# Designing an antibody Fv against a putative Se/S carrier protein-like domain

The target is a putative Se/S carrier protein-like domain-containing protein from Erysipelotrichales.

Target sequence (residues named without a prefix): MNKEEVLIITFKSIQDVLDLESKTKNGRMIPVPSCVKAGCGMCFMSKDLDEEKWKIFLKEQNVLYEDIVRVNF

Starting Fv (heavy chain H: and light chain L:, each numbered sequentially): VH: EVQLVQSGAEVKKPGSSVKVSCKASGGSFSSSKISWVRQAPGQGLEWMGVIYVMFDYINYAQKFQGRVTITADESTSTAYMELSSLRSEDTAVYYCARSEFPLDPDDQLYWGQGTLVTVSS VL: NFMLTQPHSVSESPGKTVTISCTRSSGSFVLKGVQWYQQRPGSAPTTVIYEGPDRQSGVPDRFSGSIDSSSNSASLTISGLKTEDEADYYCQSFDSKISTYVFGGGTKLTVL

In silico complex, binder last:
């Protein structure tokens, strides 16, 4: 099937994903894709691929995140 | 160069609401970080809140929480600030100010011309 | 929350140097630095320094900013003072705990 490139932000806890989701509608919470990380969990997915903007925003808004990766999903 | 043009002066009665517009031209509106600032006559500047357009993220100063609503319309490149339950002490010049997010080294924070809102019976 | 304290007024003669202080009551300037705005009577503010130590493009290089961590204060220094510099000056700092901004009370600069 056709895949789109997306930006995935990973977190150690669901509370941090919910914190980000409360602060922006430029994405949504999804189950962590297996291509990103083994195991269960939730992450944040966005079609906005500008990693630098995300890093600055997350730091400014005190959102604790684990990693930011681009994937084809 | 970014330009910000605000709506005209308004006279309002206590208990009513006012909605001030701030139309941006130049630059990319979606990358805008737009703040609202007011200044009562003879007083200093007071920060009211901000919108990060790209994120649809809005944050308000605690003093205005519950009375202020900041919005943006990307199709018209216009931000709005609405203040409800107006009182005489809300008489002020209301400014919008815009920068790019993240800040480009060559970009600045630009100010609108201000909108006088007078609250009187 | 924190407060920014500025002197109510400062004055100095043309050609001299003036420094306007801005003391932050708690927290630090680290994340977003200090912002400085100039407002001439009857006009909208204009930006001198925004989100950094450096002055904005188009601002004369006789305007400079600094931050002193030990006293938790920021300073705007204007050298070679001109009568056109007579204005109100406001500092602003970011509250990283609640992601809001705070203005100082403003300083009226008089050029004698």
């Amino acid at each position: 099937m056709n895949k789109e490139e997306v930006l995935i932000i990973t977190f150690k806890s669901i509370q941090d994903v919910l914190d980000l989701e409360s602060k922006t509608k430029n994405g949504r919470m999804i189950p962590v894709p297996s291509c990103v990380k083994a195991g269960c969990g939730m992450c944040f997915m966005s079609k906005d691929l500008d990693e630098e903007k995300w890093k600055i925003f997350l730091k400014e808004q005190n959102v604790l995140y684990e990693d930011i990766v681009r994937v084809n999903f | 160069e970014v330009q910000l043009v605000q709506s005209g002066a308004e006279v309002k009665k206590p208990g009513s609401s006012v909605k001030v517009s701030c139309k941006a031209s130049g630059g990319s509106f979606s990358s805008s970080k737009i703040s609202w600032v007011r200044q009562a006559p003879g007083q200093g500047l007071e920060w009211m809140g901000v919108i990060y357009v790209m994120f649809d993220y809005i944050n308000y100063a605690q003093k205005f929480q519950g009375r202020v609503t900041i919005t943006a319309d990307e199709s018209t490149s216009t931000a709005y600030m609405e203040l409800s339950s107006l009182r005489s002490e809300d008489t002020a010049v209301y400014y919008c100010a815009r920068s790019e997010f993240p800040l480009d080294p060559d970009d600045q924070l630009y100010w609108g011309q201000g909108t006088l809102v007078t609250v009187s019976s | 929350n924190f407060m920014l304290t500025q002197p109510h007024s400062v004055s100095e003669s043309p050609g001299k140097t003036v420094t306007i202080s801005c003391t932050r009551s708690s927290g630090s300037f680290v994340l977003k630095g200090v912002q400085w705005y100039q407002q001439r009577p009857g006009s909208a503010p204009t930006t001198v320094i925004y989100e950094g130590p450096d002055r904005q493009s188009g601002v004369p290089d006789r305007f400079s900013g600094s931050i002193d961590s030990s006293s938790n204060s920021a300073s705007l220094t204007i050298s070679g003072l001109k009568t056109e510099d007579e204005a109100d000056y406001y500092c602003q700092s970011f509250d990283s705990k609640i992601s809001t901004y705070v203005f100082g009370g403003g300083t009226k600069l008089t050029v004698l």

All structures and binding effects here are computed rather than measured, and they may be mistaken.

## What do S to Y at position H:31 and P to S at position H:102 do?

The variant is predicted to bind far worse than the starting design, our reference. In the reference, H:P102 in CDR-H3 rests against K53 and I56, while H:S31 in CDR-H1 only grazes K53. The variant has no reliable modelled pose, and either the added bulk or the lost proline could be responsible.

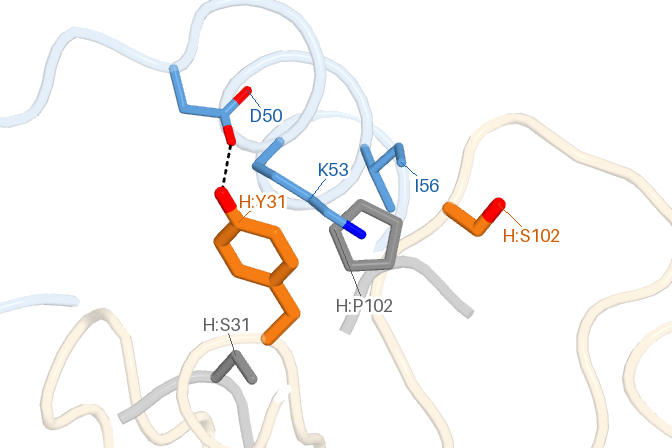
H:102 P to S and H:31 S to Y, with old side chains gray, new ones orange, and target D50, K53 and I56 blue. Each close-up shows one of several predicted models, with close polar atoms joined by dashes; the text goes by what most predictions agree on, which may be fewer bonds.

## How about Y to F at position H:52 with Y to Q at position H:57?

This CDR-H2 pair is expected to hurt badly. H:Y52 hydrogen-bonds to E60, and H:Y57 lies against K23, F57 and Q61, hydrogen-bonding to the last. Phenylalanine lacks the hydroxyl and glutamine lacks the ring, but without a dependable pose, neither loss can be singled out.

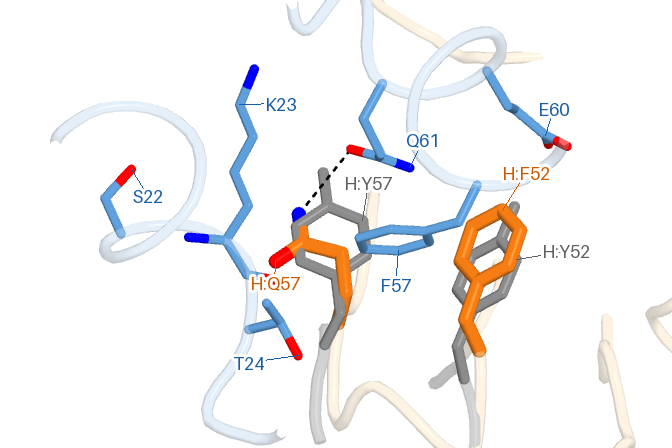
H:57 Y to Q and H:52 Y to F, near target K23, F57, E60 and Q61.

## What follows from M to G at position H:54 and K to R at position L:32?

Predicted binding diminishes sharply. H:M54 in CDR-H2 contacts D48 and K53 and makes a backbone hydrogen bond to N26. L:K32 in CDR-L1 forms a salt bridge with E60. Glycine removes a side chain, while arginine keeps the charge but changes its shape. The new contacts are uncertain.

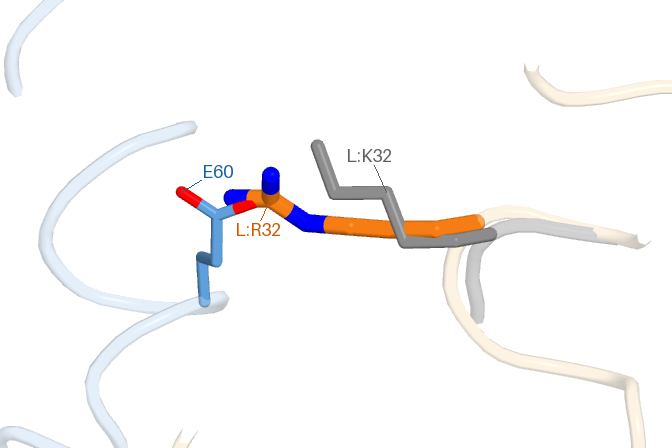
L:32 K to R beside target E60, overlaid on the reference pose.

## Does D to N at position H:107 matter?

It is predicted to destabilize the complex greatly. H:D107 in CDR-H3 has no persistent contact with the target, and the variant cannot be placed reliably, so contacts do not explain this result.

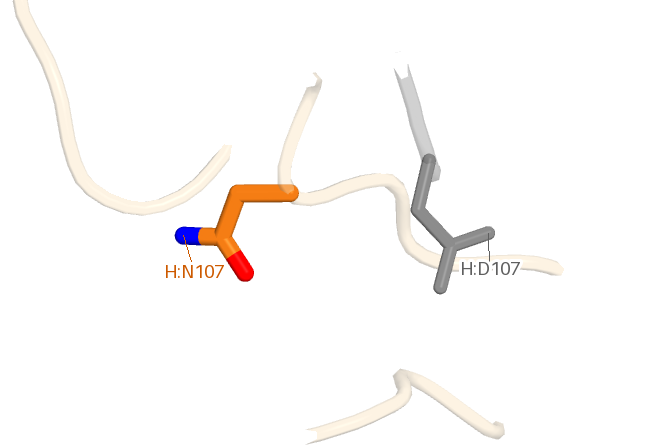
H:107 D to N on the reference pose, with no target residue near enough to draw.

## What does Y to L at position H:57 do?

The variant is expected to be a much weaker binder. Leucine is hydrophobic, but it probably cannot cover K23, F57 and Q61 as the broad tyrosine ring does. No convincing pose emerges.

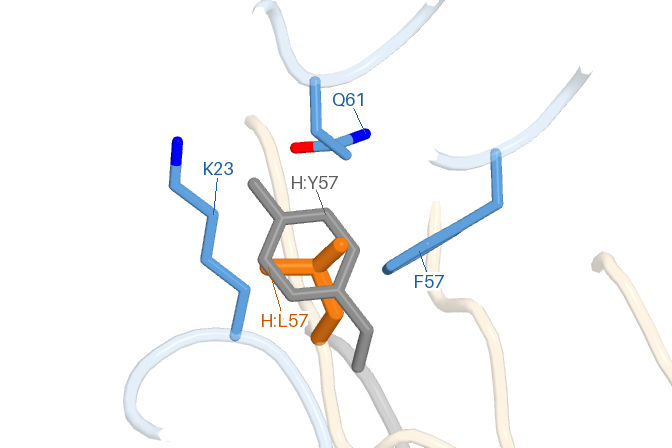
H:57 Y to L, with target K23, F57 and Q61.

## How does F to Q at position H:101 fare?

It is predicted to bind far worse. H:F101 in CDR-H3 sits against I56 and F57, a hydrophobic patch on a target helix. The variant's pose is unresolved, but a polar amide plausibly suits that surface poorly.

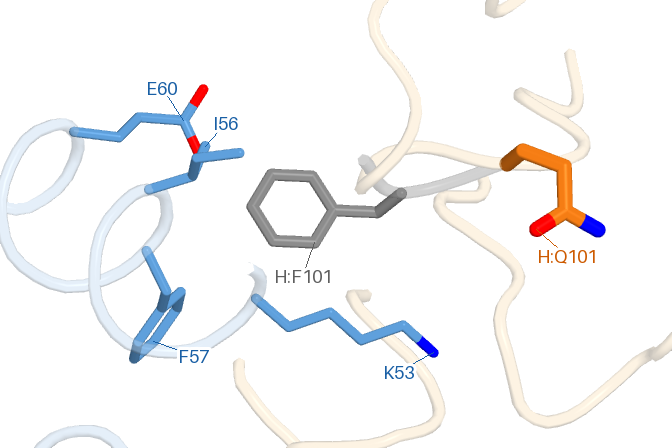
H:101 F to Q on the reference pose, with target K53, I56, F57 and E60.

## What about K to E at position L:32?

This substitution is expected to hurt severely. It swaps the positive partner of E60 for another negative charge. Repulsion in place of a salt bridge is a likely cause, though the variant's structure is too uncertain to show it.

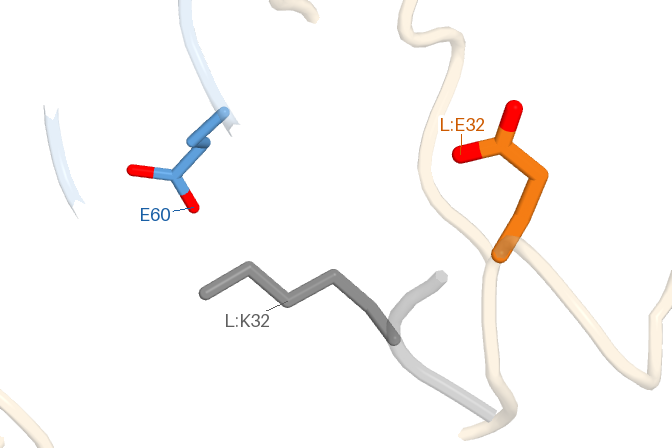
L:32 K to E beside target E60, overlaid on the reference pose.

## What happens with Y to D at position H:57?

The complex is predicted to be much less stable, and its arrangement is unclear. Aspartate is short and charged, so it probably gives up the ring's packing against K23, F57 and Q61. The nearby positive K23 does not appear to compensate.

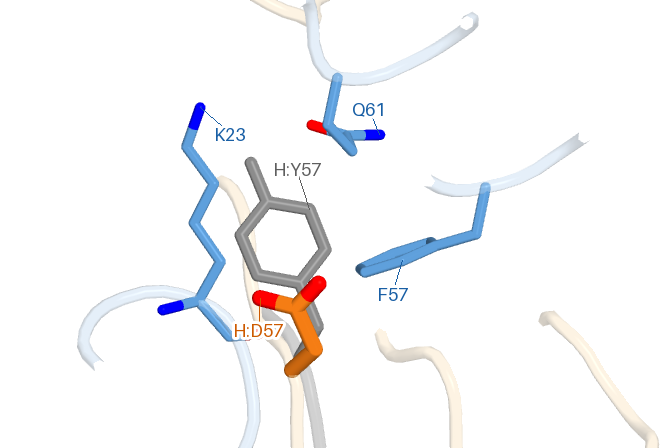
H:57 Y to D on the reference pose, with target K23, F57 and Q61.

## How do L to S at position L:31 and Y to E at position L:101 fare?

Together they are predicted to diminish binding greatly. L:L31 in CDR-L1 leans on K59, while L:Y101 in CDR-L3 has no lasting target contact. Lost packing or the new negative charge could be to blame, and there is no trustworthy pose to help decide.

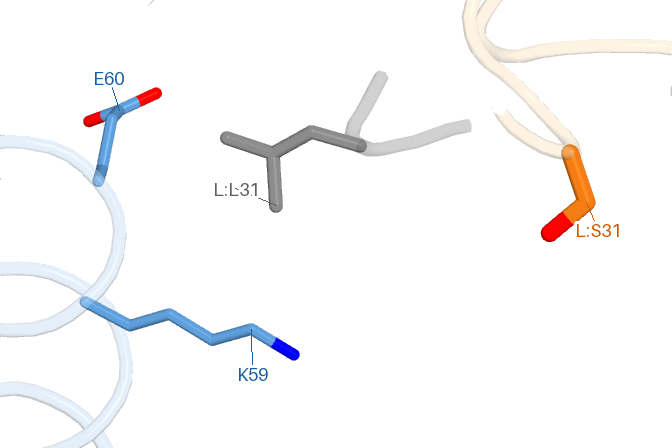
L:31 L to S on the reference pose, with target K59 and E60.

## What do D to N at position H:56 and F to R at position H:101 do?

They are expected to make a far weaker binder. H:D56 in CDR-H2 only brushes K25, whereas H:F101 covers I56 and F57. A charge on that hydrophobic patch is the likelier problem, but the substitutions come together and the pose is uncertain.

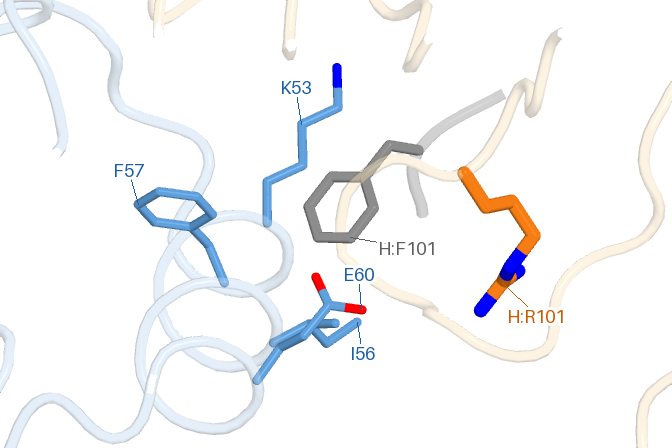
H:101 F to R on the reference pose, with target K53, I56, F57 and E60.

## What follows from M to G at position H:54 and S to I at position L:96?

The pair is predicted to boost binding greatly, and this variant becomes the reference. In CDR-L3, L:I96 keeps the backbone hydrogen bond to N62 and adds packing against E60 and N62. H:G54 gives up methionine's packing but retains the backbone bond to N26, which needs no side chain.

Elsewhere, H:N59 gains a hydrogen bond to Q61, H:P102 meets E52, and L:E51 comes near the like-charged E60. H:F55 loses its backbone bond with K25, H:Y57 its hydrogen bond to Q61, and H:F101 its contact with F57. Isoleucine's larger surface and glycine's flexibility may both contribute, but neither is tested alone.

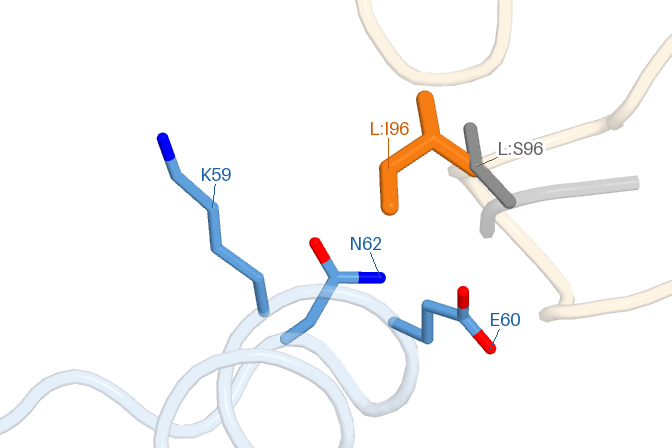
L:96 S to I, with target K59, E60 and N62.

## What does K to R at position H:33 do?

It is predicted to destabilize the complex severely relative to the new reference. H:K33 in CDR-H1 forms a salt bridge with E60. Arginine preserves the charge yet yields no credible pose, suggesting that size and geometry also matter here.

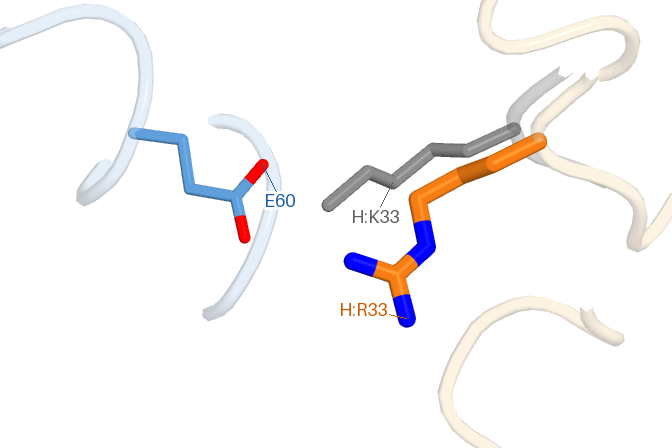
H:33 K to R beside target E60, overlaid on the reference pose.

## Does P to G at position H:102 matter?

Predicted binding is about unchanged, so the reference keeps proline. Proline rests against E52 and K53, whereas glycine only skims them and D50. Neighbouring H:L103 gains a backbone hydrogen bond to D50, which may offset the lost packing.

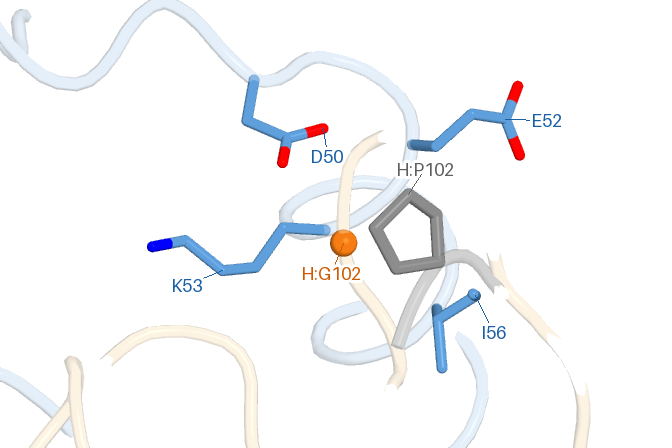
H:102 P to G, with target D50, E52, K53 and I56.

## How about S to L at position L:99 with Y to H at position L:101?

This CDR-L3 variant is predicted to bind much worse. L:S99 hydrogen-bonds to the backbone of E60, a residue L:Y101 scarcely reaches. Leucine may remove that bond or crowd the site, but the pose is unreliable and histidine could contribute too.

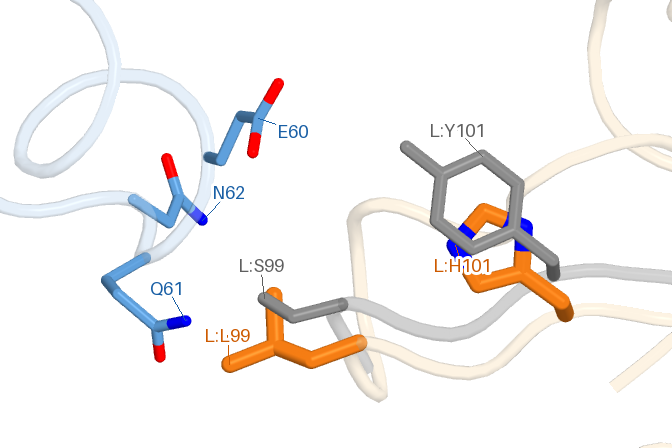
L:99 S to L and L:101 Y to H, with target E60, Q61 and N62.

## How does F to L at position H:101 fare?

It is predicted to stabilize the complex and is carried into the reference. Leucine contacts K53 and I56 just as phenylalanine does, so contacts alone do not explain the gain. Unlike glutamine or arginine, it keeps the position hydrophobic, and its smaller shape may fit the helix more comfortably.

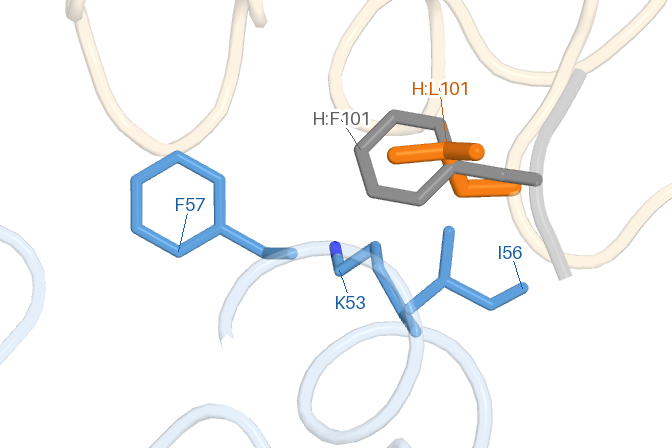
H:101 F to L, with target K53, I56 and F57.

## What do S to Y at position H:31 and K to R at position L:32 do?

The combination is expected to hurt badly, leaving no well-defined pose. H:S31 lightly touches K53, and L:K32 pairs with E60. Both variants with arginine at L:32 fare poorly, but each carries another substitution, so arginine's own effect is unknown.

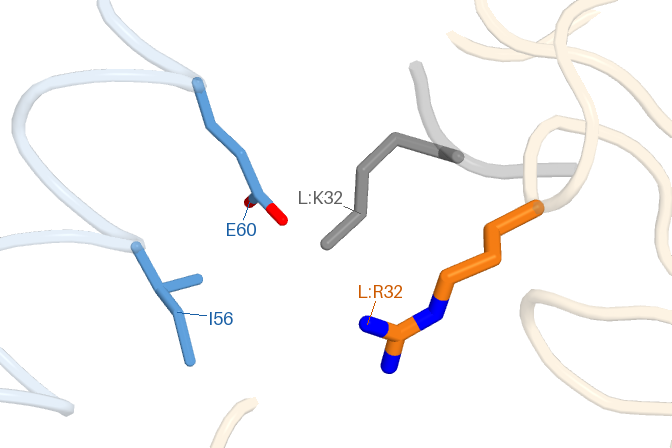
L:32 K to R on the reference pose, with target I56 and E60.

## What happens with Y to L at position H:57 and I to V at position L:96?

The variant is expected to be a much weaker binder, with uncertain contacts. Leucine at H:57 is already predicted to hurt the starting design on its own, so reduced coverage of K23, F57 and Q61 may be explanation enough. Valine could also trim the packing against E60 and N62.

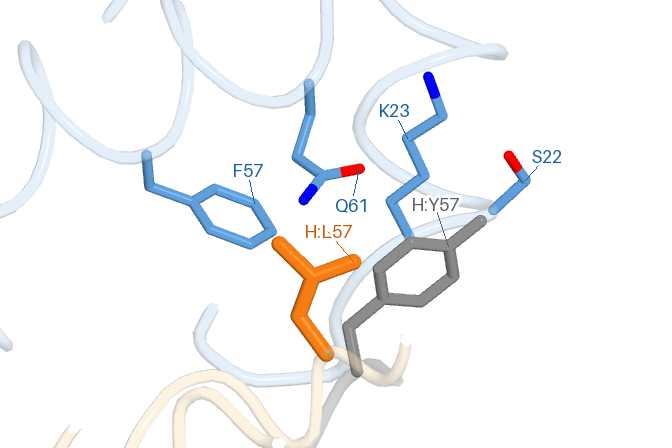
H:57 Y to L on the reference pose, with target S22, K23, F57 and Q61.

## What does S to Y at position H:31 do alone?

It is predicted to diminish binding sharply. Serine makes only glancing contact with K53, so tyrosine may simply be too bulky, although no firm pose confirms a clash. This substitution could account for both earlier losses that include it.

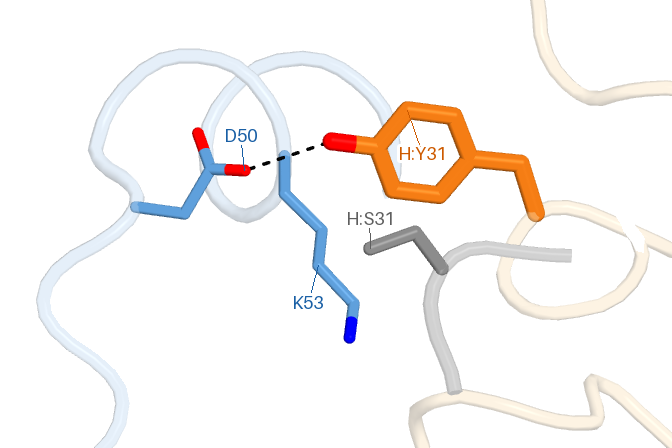
H:31 S to Y, with target D50 and K53.

## The design with H:G54, H:L101 and L:I96

The best design overall combines M to G at position H:54, F to L at position H:101 and S to I at position L:96. It is predicted to bind far better than the start, with moderate confidence in the modelled interface.

Final Fv: VH: EVQLVQSGAEVKKPGSSVKVSCKASGGSFSSSKISWVRQAPGQGLEWMGVIYVGFDYINYAQKFQGRVTITADESTSTAYMELSSLRSEDTAVYYCARSELPLDPDDQLYWGQGTLVTVSS VL: NFMLTQPHSVSESPGKTVTISCTRSSGSFVLKGVQWYQQRPGSAPTTVIYEGPDRQSGVPDRFSGSIDSSSNSASLTISGLKTEDEADYYCQSFDIKISTYVFGGGTKLTVL

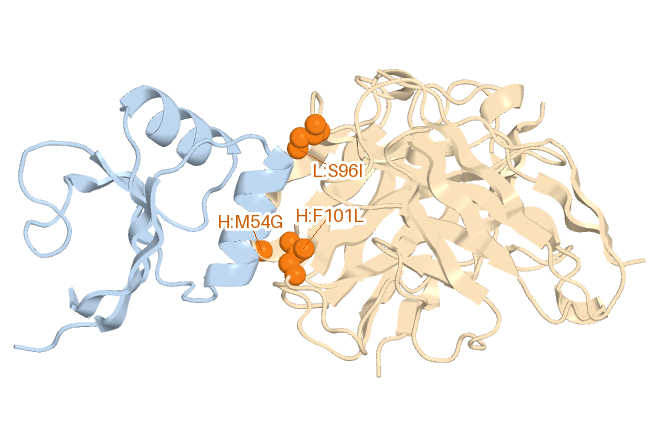
The whole final complex, with the target pale blue, the binder pale orange and side chains that differ from the start as orange spheres.

## What this target wants from a binder

The predictions favor a binder that surrounds E60, with salt bridges from H:K33 and L:K32, hydrogen bonds from H:Y52 and L:S99, and packing from L:F94 and L:I96. Beside it, L:L31 covers K59.

Around F57, the modelled interface uses aromatic rings: H:Y57, where every replacement tried fares poorly, and the untested H:F55. Against K53 and I56, the predictions favor a hydrophobic residue at H:101, with leucine ahead of phenylalanine. They favor H:G54 and L:I96 as a pair, and accept proline or glycine at H:102.

They argue against tyrosine at H:31, arginine at H:33, a negative charge at L:32, smaller nonaromatic residues at H:57 and polar ones at H:101. They also favor keeping H:D107, even though it makes no steady contact with the target.